User: The target is IbaG, a bacterial acid stress protein, and the binder is a nanobody. Where do they meet?

Target: MSIGTAEIERLITEAIPGAEVNADTDDGHHYTAVVVAEAFRGKSRVQQHQMVNAALKQVLDSGELHALALKTNAPE

Starting nanobody: QVQLVESGGGLVRTGGSLRLSCAASGSISSITNTKWYRQAPGLQREWIATIMRSGRTLYASSVEGRFTGSRENEETVYLYLNNLEPEDTAVYYCEVTDTKRGVEYWGQGTQVTVSS

Co-folded model of the target and the binder:
């Protein structure tokens, strides 16, 4: 069961207001998400990834999303 | 509802350039990303570029440095295809994401053919 890139983007932007998100997948199973948010400024990479994983907790726990690679940054 | 129209495809020689456009209309206030994909015959659809509402751009490694996306306004995005090679031959699609609903809308596609 695949969640889809648009739903991943929605969940992240709902939880992290003002975030710019691009989710992508080649196979519907292995996803990457690039997340740019002012809320990441001053935070470690681990803290930034924890914020994104928290936004996606329900779909990660349910197994709808099981393979996600993250790239996180604050805006330039 | 959102409607998308791609245009700008065509036949070009190796090394040539084209400009594709993606024009959105309808209920576009919650649209954020415009994404470009391409699909060659017999292959899976491949993501190639994303142009965000802010104008921020992301590219697949296969096209980085040759393709450039730009946002004209809330409705229109361009994709400039430079230094085209025969392997770039494909139908190019744009797709937009409605972030409030978590859904996507697709255009019909525009054919790009690169001859040797």
């Amino acid at each position: 069961m695949s969640i889809g890139t648009a739903e991943i983007e929605r969940l992240i932007t709902e939880a992290i207001p003002g975030a710019e998100v691009n989710a992508d997948t080649d196979d519907g199973h292995h996803y990457t998400a690039v997340v740019v948010a002012e809320a990441f400024r001053g935070k470690s990479r681990v803290q930034q990834h924890q914020m994104v994983n928290a936004a996606l907790k329900q779909v990660l726990d349910s197994g709808e999303l099981h393979a996600l690679a993250l790239k996180t940054n604050a805006p330039e | 509802q959102v409607q998308l129209v791609e245009s700008g495809g065509g036949l070009v020689r190796t090394g040539g350039s084209l400009r594709l456009s993606c024009a959105a209309s309808g209920s576009i206030s919650s649209i954020t990303n415009t994404k470009w994909y391409r699909q060659a015959p017999g292959l899976q659809r491949e993501w190639i570029a994303t142009i965000m509402r802010s104008g921020r751009t992301l590219y697949a490694s296969s096209v980085e440095g040759r393709f450039t996306g730009s946002r004209e306004n809330e409705e229109t995005v361009y994709l400039y295809l430079n230094n085209l090679e025969p392997e770039d031959t494909a139908v190019y699609y744009c797709e937009v994401t409605d972030t409030k609903r978590g859904v996507e809308y697709w255009g019909q596609g525009t054919q790009v053919t690169v001859s040797s």

Reply: The site spans a helix and neighboring strands of IbaG. All structures and binding changes here are computed, not measured. Numbering is sequential along each chain, without an antibody scheme.

In the binder's CDR1, K35 forms a salt bridge with target E9. CDR2 lies against target residues 20 to 22, while CDR3 rests lightly on the helix near target A6 and R10. Each variant is compared with the template, the best design so far.

User: Would L58F, T99V and R101D likely compromise the binder's hold?

Reply: Yes, they likely weaken it. Framework L58 packs against target N22 and V34, while T99 and R101 in CDR3 graze target R10. The variant has no reliable pose, and no single mutation can be blamed.

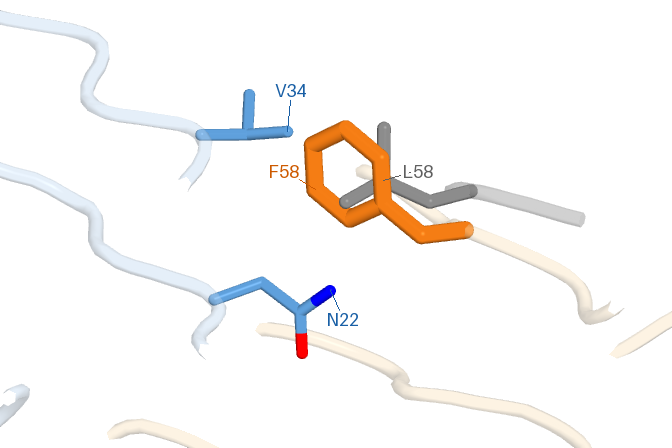
L58F beside target N22 and V34, with the old side chain gray, the new one orange and target residues blue. The close-ups each come from a single predicted structure, whose polar contacts are dashed; only those that persist from model to model count as bonds in the text.

User: Does R56L improve binding?

Reply: No, predicted binding is worse. R56 in CDR2 pairs with target E20 and lies against target V36. Leucine cannot form that salt bridge, which may explain why the docking becomes uncertain.

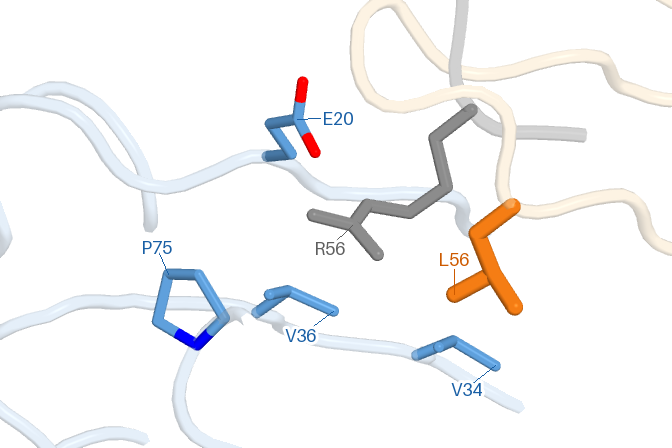
R56L with target E20, V34, V36 and P75.

User: With T99D, R101Y and E104K, should we expect improvement?

Reply: No, expect a steep decline. These CDR3 positions only brush target T5, A6 and R10, yet the variant cannot be placed confidently. All three alter charge, but the contacts don't explain such a loss.

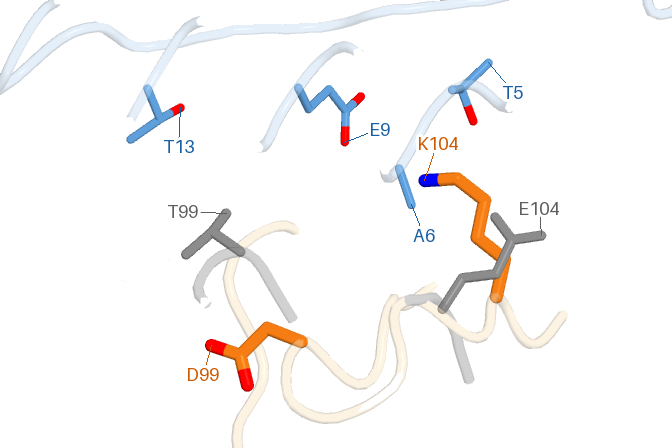
E104K and T99D near target T5, A6, E9 and T13.

User: Would S54T, T99K and K100P loosen the hold?

Reply: Yes, probably severely. S54 in CDR2 hydrogen-bonds to target E20, and the other two skim target R10. No dependable pose emerges. Threonine might crowd that bond or proline might distort CDR3, but their effects can't be separated.

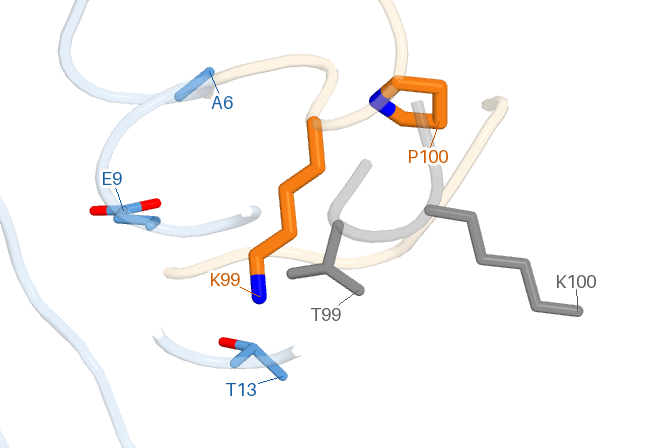
T99K and K100P near target A6, E9 and T13.

User: Does T99H improve binding?

Reply: Yes, predicted binding improves, and this becomes the template. Histidine keeps the light touch on target R10 and also reaches target T13. Its larger ring may cover a little more of the helix.

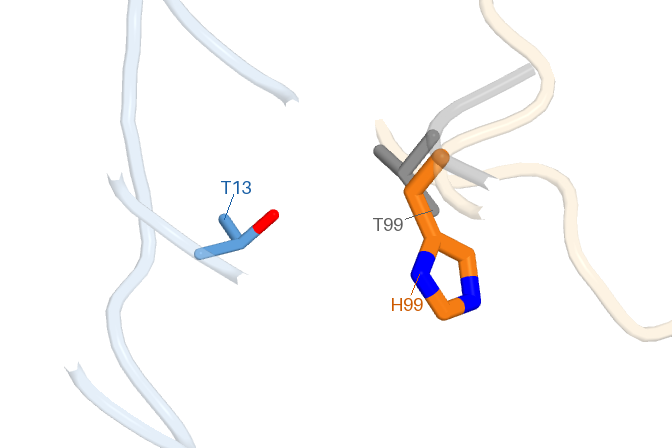
T99H beside target T13.

User: If we introduce K35V, should the binder improve?

Reply: No, expect a large drop. Besides pairing with target E9, lysine hydrogen-bonds to the backbone of target A23, linking helix and strand. Valine's short, nonpolar side chain can do neither, plausibly why no clear pose remains.

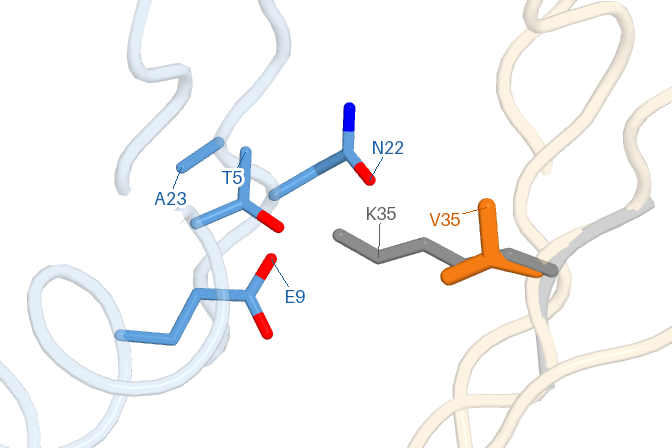
K35V laid onto the template's pose, with target T5, E9, N22 and A23.

User: Would L58Y compromise the hold?

Reply: Yes, likely by a lot. Leucine fits against target N22 and V34, whereas tyrosine leaves the placement uncertain. Together with the earlier variant containing L58F, this suggests an aromatic ring fits poorly here.

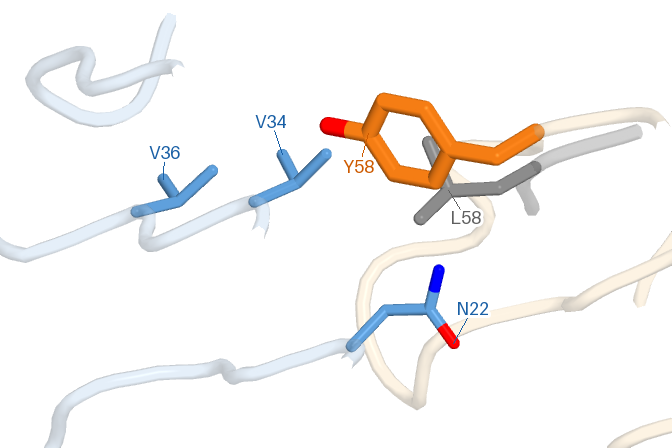
L58Y with target N22, V34 and V36.

User: Does G102F help binding?

Reply: No, it is predicted to be far worse. This CDR3 glycine sits close to target A6, E7 and R10. Phenylalanine yields no convincing pose, perhaps because the loop needs glycine's small size or flexibility.

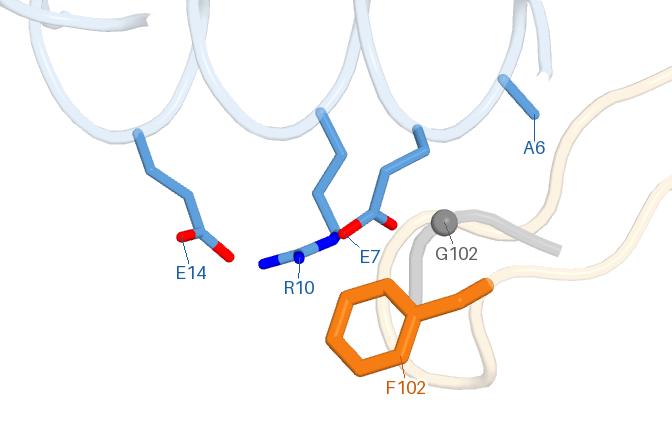
G102F near target A6, E7, R10 and E14.

User: Should we expect gains from K100R, R101F and E104M?

Reply: No, expect a decline. Binder positions 100 and 101 still graze target R10, and methionine packs against target A6, which glutamate only brushes. These contacts don't account for the loss.

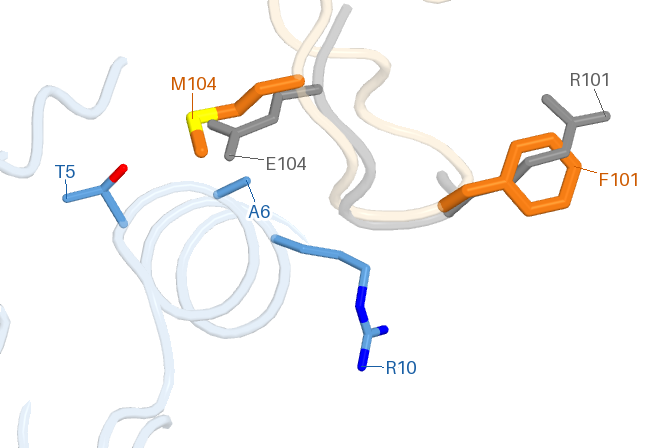
E104M and R101F with target T5, A6 and R10.

User: Would M52H weaken the hold?

Reply: Yes, probably sharply. M52 in CDR2 lies across target E20, V21 and N22. With histidine the docking is unreliable, possibly because a polar ring is costly to bury against this strand.

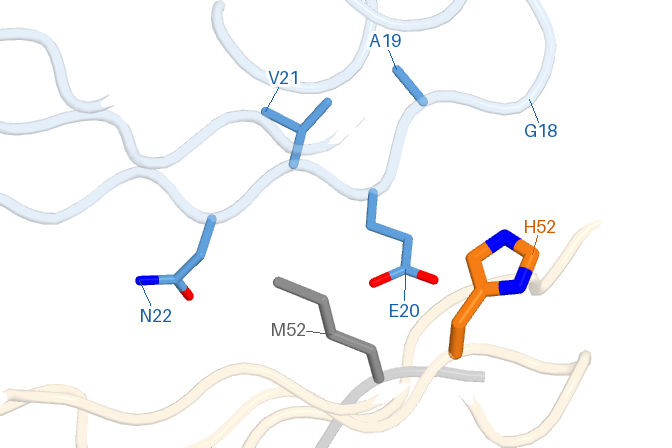
M52H beside target residues G18 through N22.

User: Does M52F improve binding?

Reply: Yes, the predicted gain is large, and it joins T99H in the template. Phenylalanine packs against target E20 and V21, while binder framework residue W47 takes up packing on target N22. A rigid, nonpolar ring may sit on this strand better than flexible methionine or polar histidine.

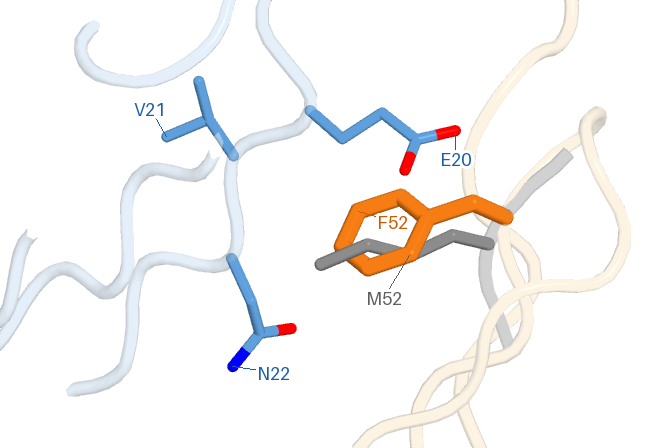
M52F with target E20, V21 and N22.

User: If we introduce R56W, should we expect improvement?

Reply: No, expect a major decline. Tryptophan brings bulk but no charge to pair with target E20, and no trustworthy pose results. As with leucine, the missing salt bridge is a likely cause.

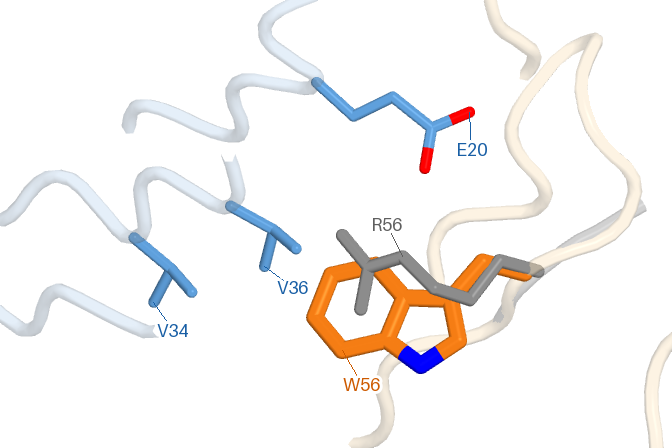
R56W laid onto the template's pose, with target E20, V34 and V36.

User: Would K35L, R101S and V103T compromise the hold?

Reply: Yes, very substantially in the prediction, and the pose is unresolved. R101 and V103 only skim target R10 and A6, respectively. Losing lysine's bonds to target E9 and A23 is the main suspect given K35V, though this variant doesn't isolate it.

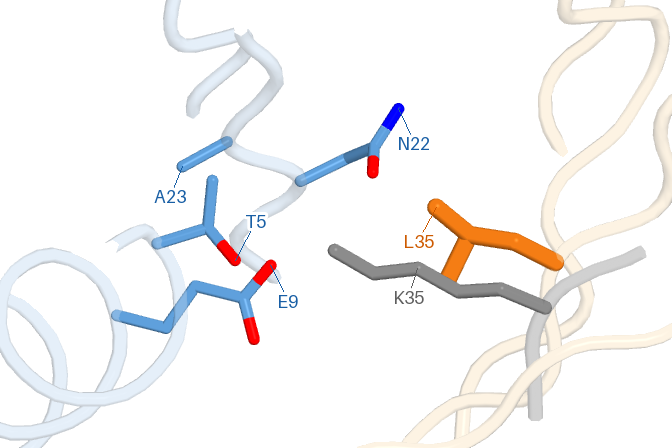
K35L with target T5, E9, N22 and A23.

User: Do S54Y, R56M and G102I improve binding?

Reply: No, modelled binding is much worse, with no settled pose. The mutations replace both of the binder's polar partners for target E20 and add bulk beside the target helix. Any of these could contribute.

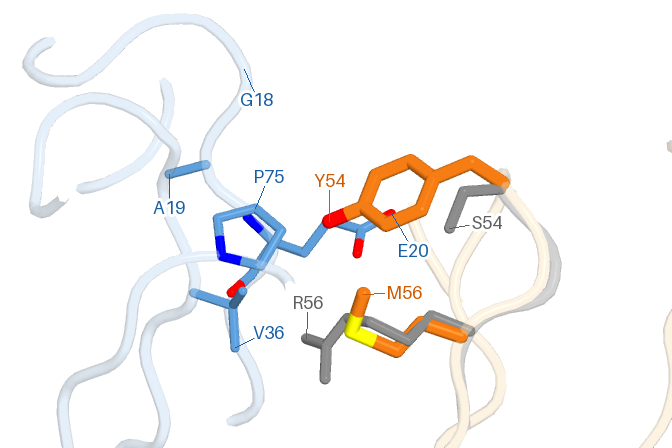
R56M and S54Y laid onto the template's pose, near target A19, E20, V36 and P75.

User: Should we expect R56M alone to help?

Reply: No, expect a large loss. Methionine packs against target E20 and V36, but the salt bridge is gone. Binder S54 gains a backbone hydrogen bond with target E20, and binder T97 gains a hydrogen bond to target E9 as binder N33 loses one. Apparently these contacts cannot replace the charge pair.

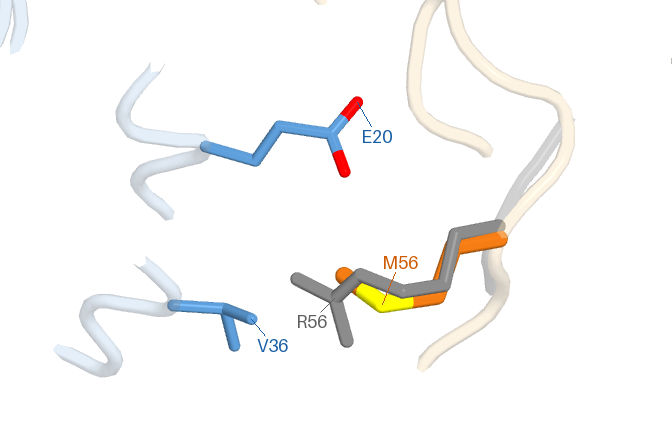
R56M with target E20 and V36.

User: Would K35V, R56K and E104Q loosen the hold?

Reply: Yes, probably greatly, and the binder's placement is uncertain. R56K keeps the charge that faces target E20, and E104Q neutralizes a residue resting on target A6. K35V removes the partner of target E9 and is damaging alone, so the other two can't be judged.

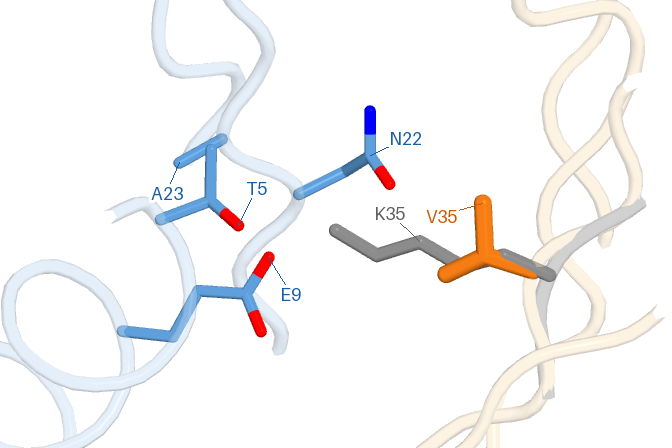
K35V laid onto the template's pose, near target T5, E9, N22 and A23.

User: Do T34R, F52L and R56V improve binding?

Reply: No, predicted binding is far worse, and the pose changes. Binder positions 52 and 56 leave target E20: leucine packs against target A54 and valine grazes it. Position 34 in CDR1 makes no steady contact before or after. The shift suggests CDR2 has lost its grip on the strand.

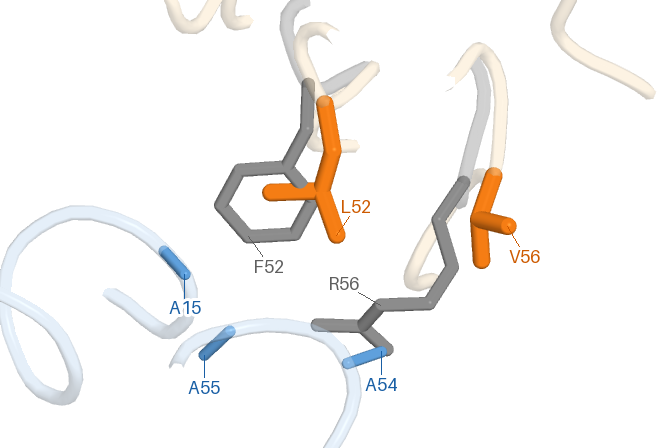
F52L and R56V with the template laid onto the new pose, near target A15, A54 and A55.

User: If we introduce N33H, H99N and E104Q, should the binder improve?

Reply: Yes, improvement is expected, and all three are kept. H33 in CDR1 retains asparagine's hydrogen bond to target E9 but loses the one to the backbone of target V21. N99 brushes only target R10, dropping light contacts with target E9 and T13, and Q104 still packs on target A6. Removing a negative charge might suit this acidic target, but the contacts don't explain the gain or single out a mutation.

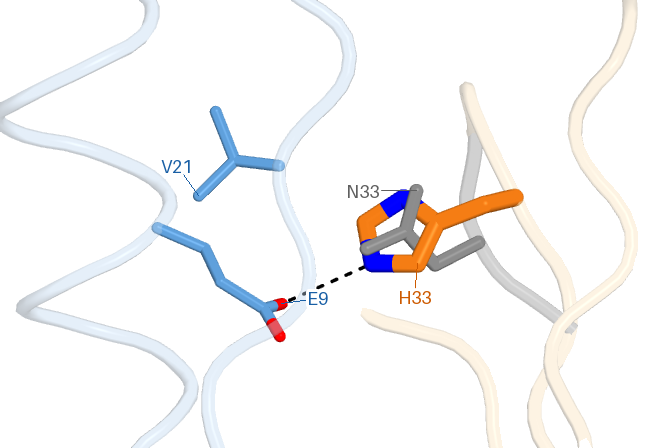
N33H with target E9 and V21.

User: Which design is best overall?

Reply: The one carrying N33H, M52F, T99N and E104Q relative to the start. It is predicted to bind far better than the starting nanobody, with a confidently modelled interface.

Final nanobody: QVQLVESGGGLVRTGGSLRLSCAASGSISSITHTKWYRQAPGLQREWIATIFRSGRTLYASSVEGRFTGSRENEETVYLYLNNLEPEDTAVYYCEVTDNKRGVQYWGQGTQVTVSS

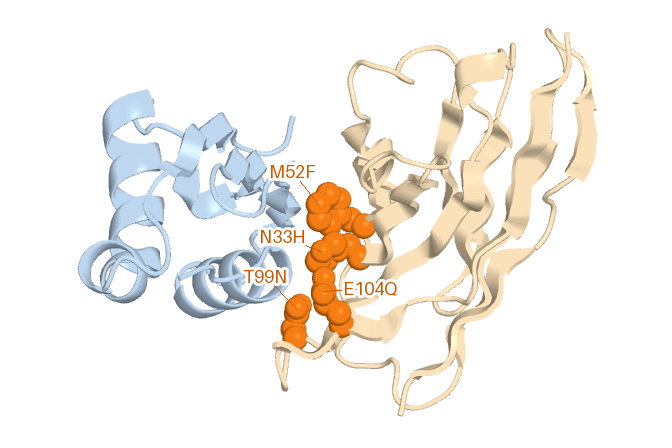
The final complex, with the target pale blue, the binder pale orange and side chains that differ from the start as orange spheres.

User: What does this target want from a binder?

Reply: The predictions favor long, positive side chains facing two target glutamates. Binder K35 pairs with target E9, supported by a hydrogen bond from binder H33. Binder R56 pairs with target E20, supported by binder S54, and in the final design also reaches target E76.

Along the strands, they favor a nonpolar ring at binder position 52, the clearest single gain, and leucine at 58, with binder W47 and T50 meeting target N22. On the helix, binder T97 and Q104 cover target A6, while binder position 99 accepts polar histidine or asparagine.

They disfavor uncharged replacements at binder positions 35 and 56, histidine at 52, aromatic rings at 58 and bulk in place of G102.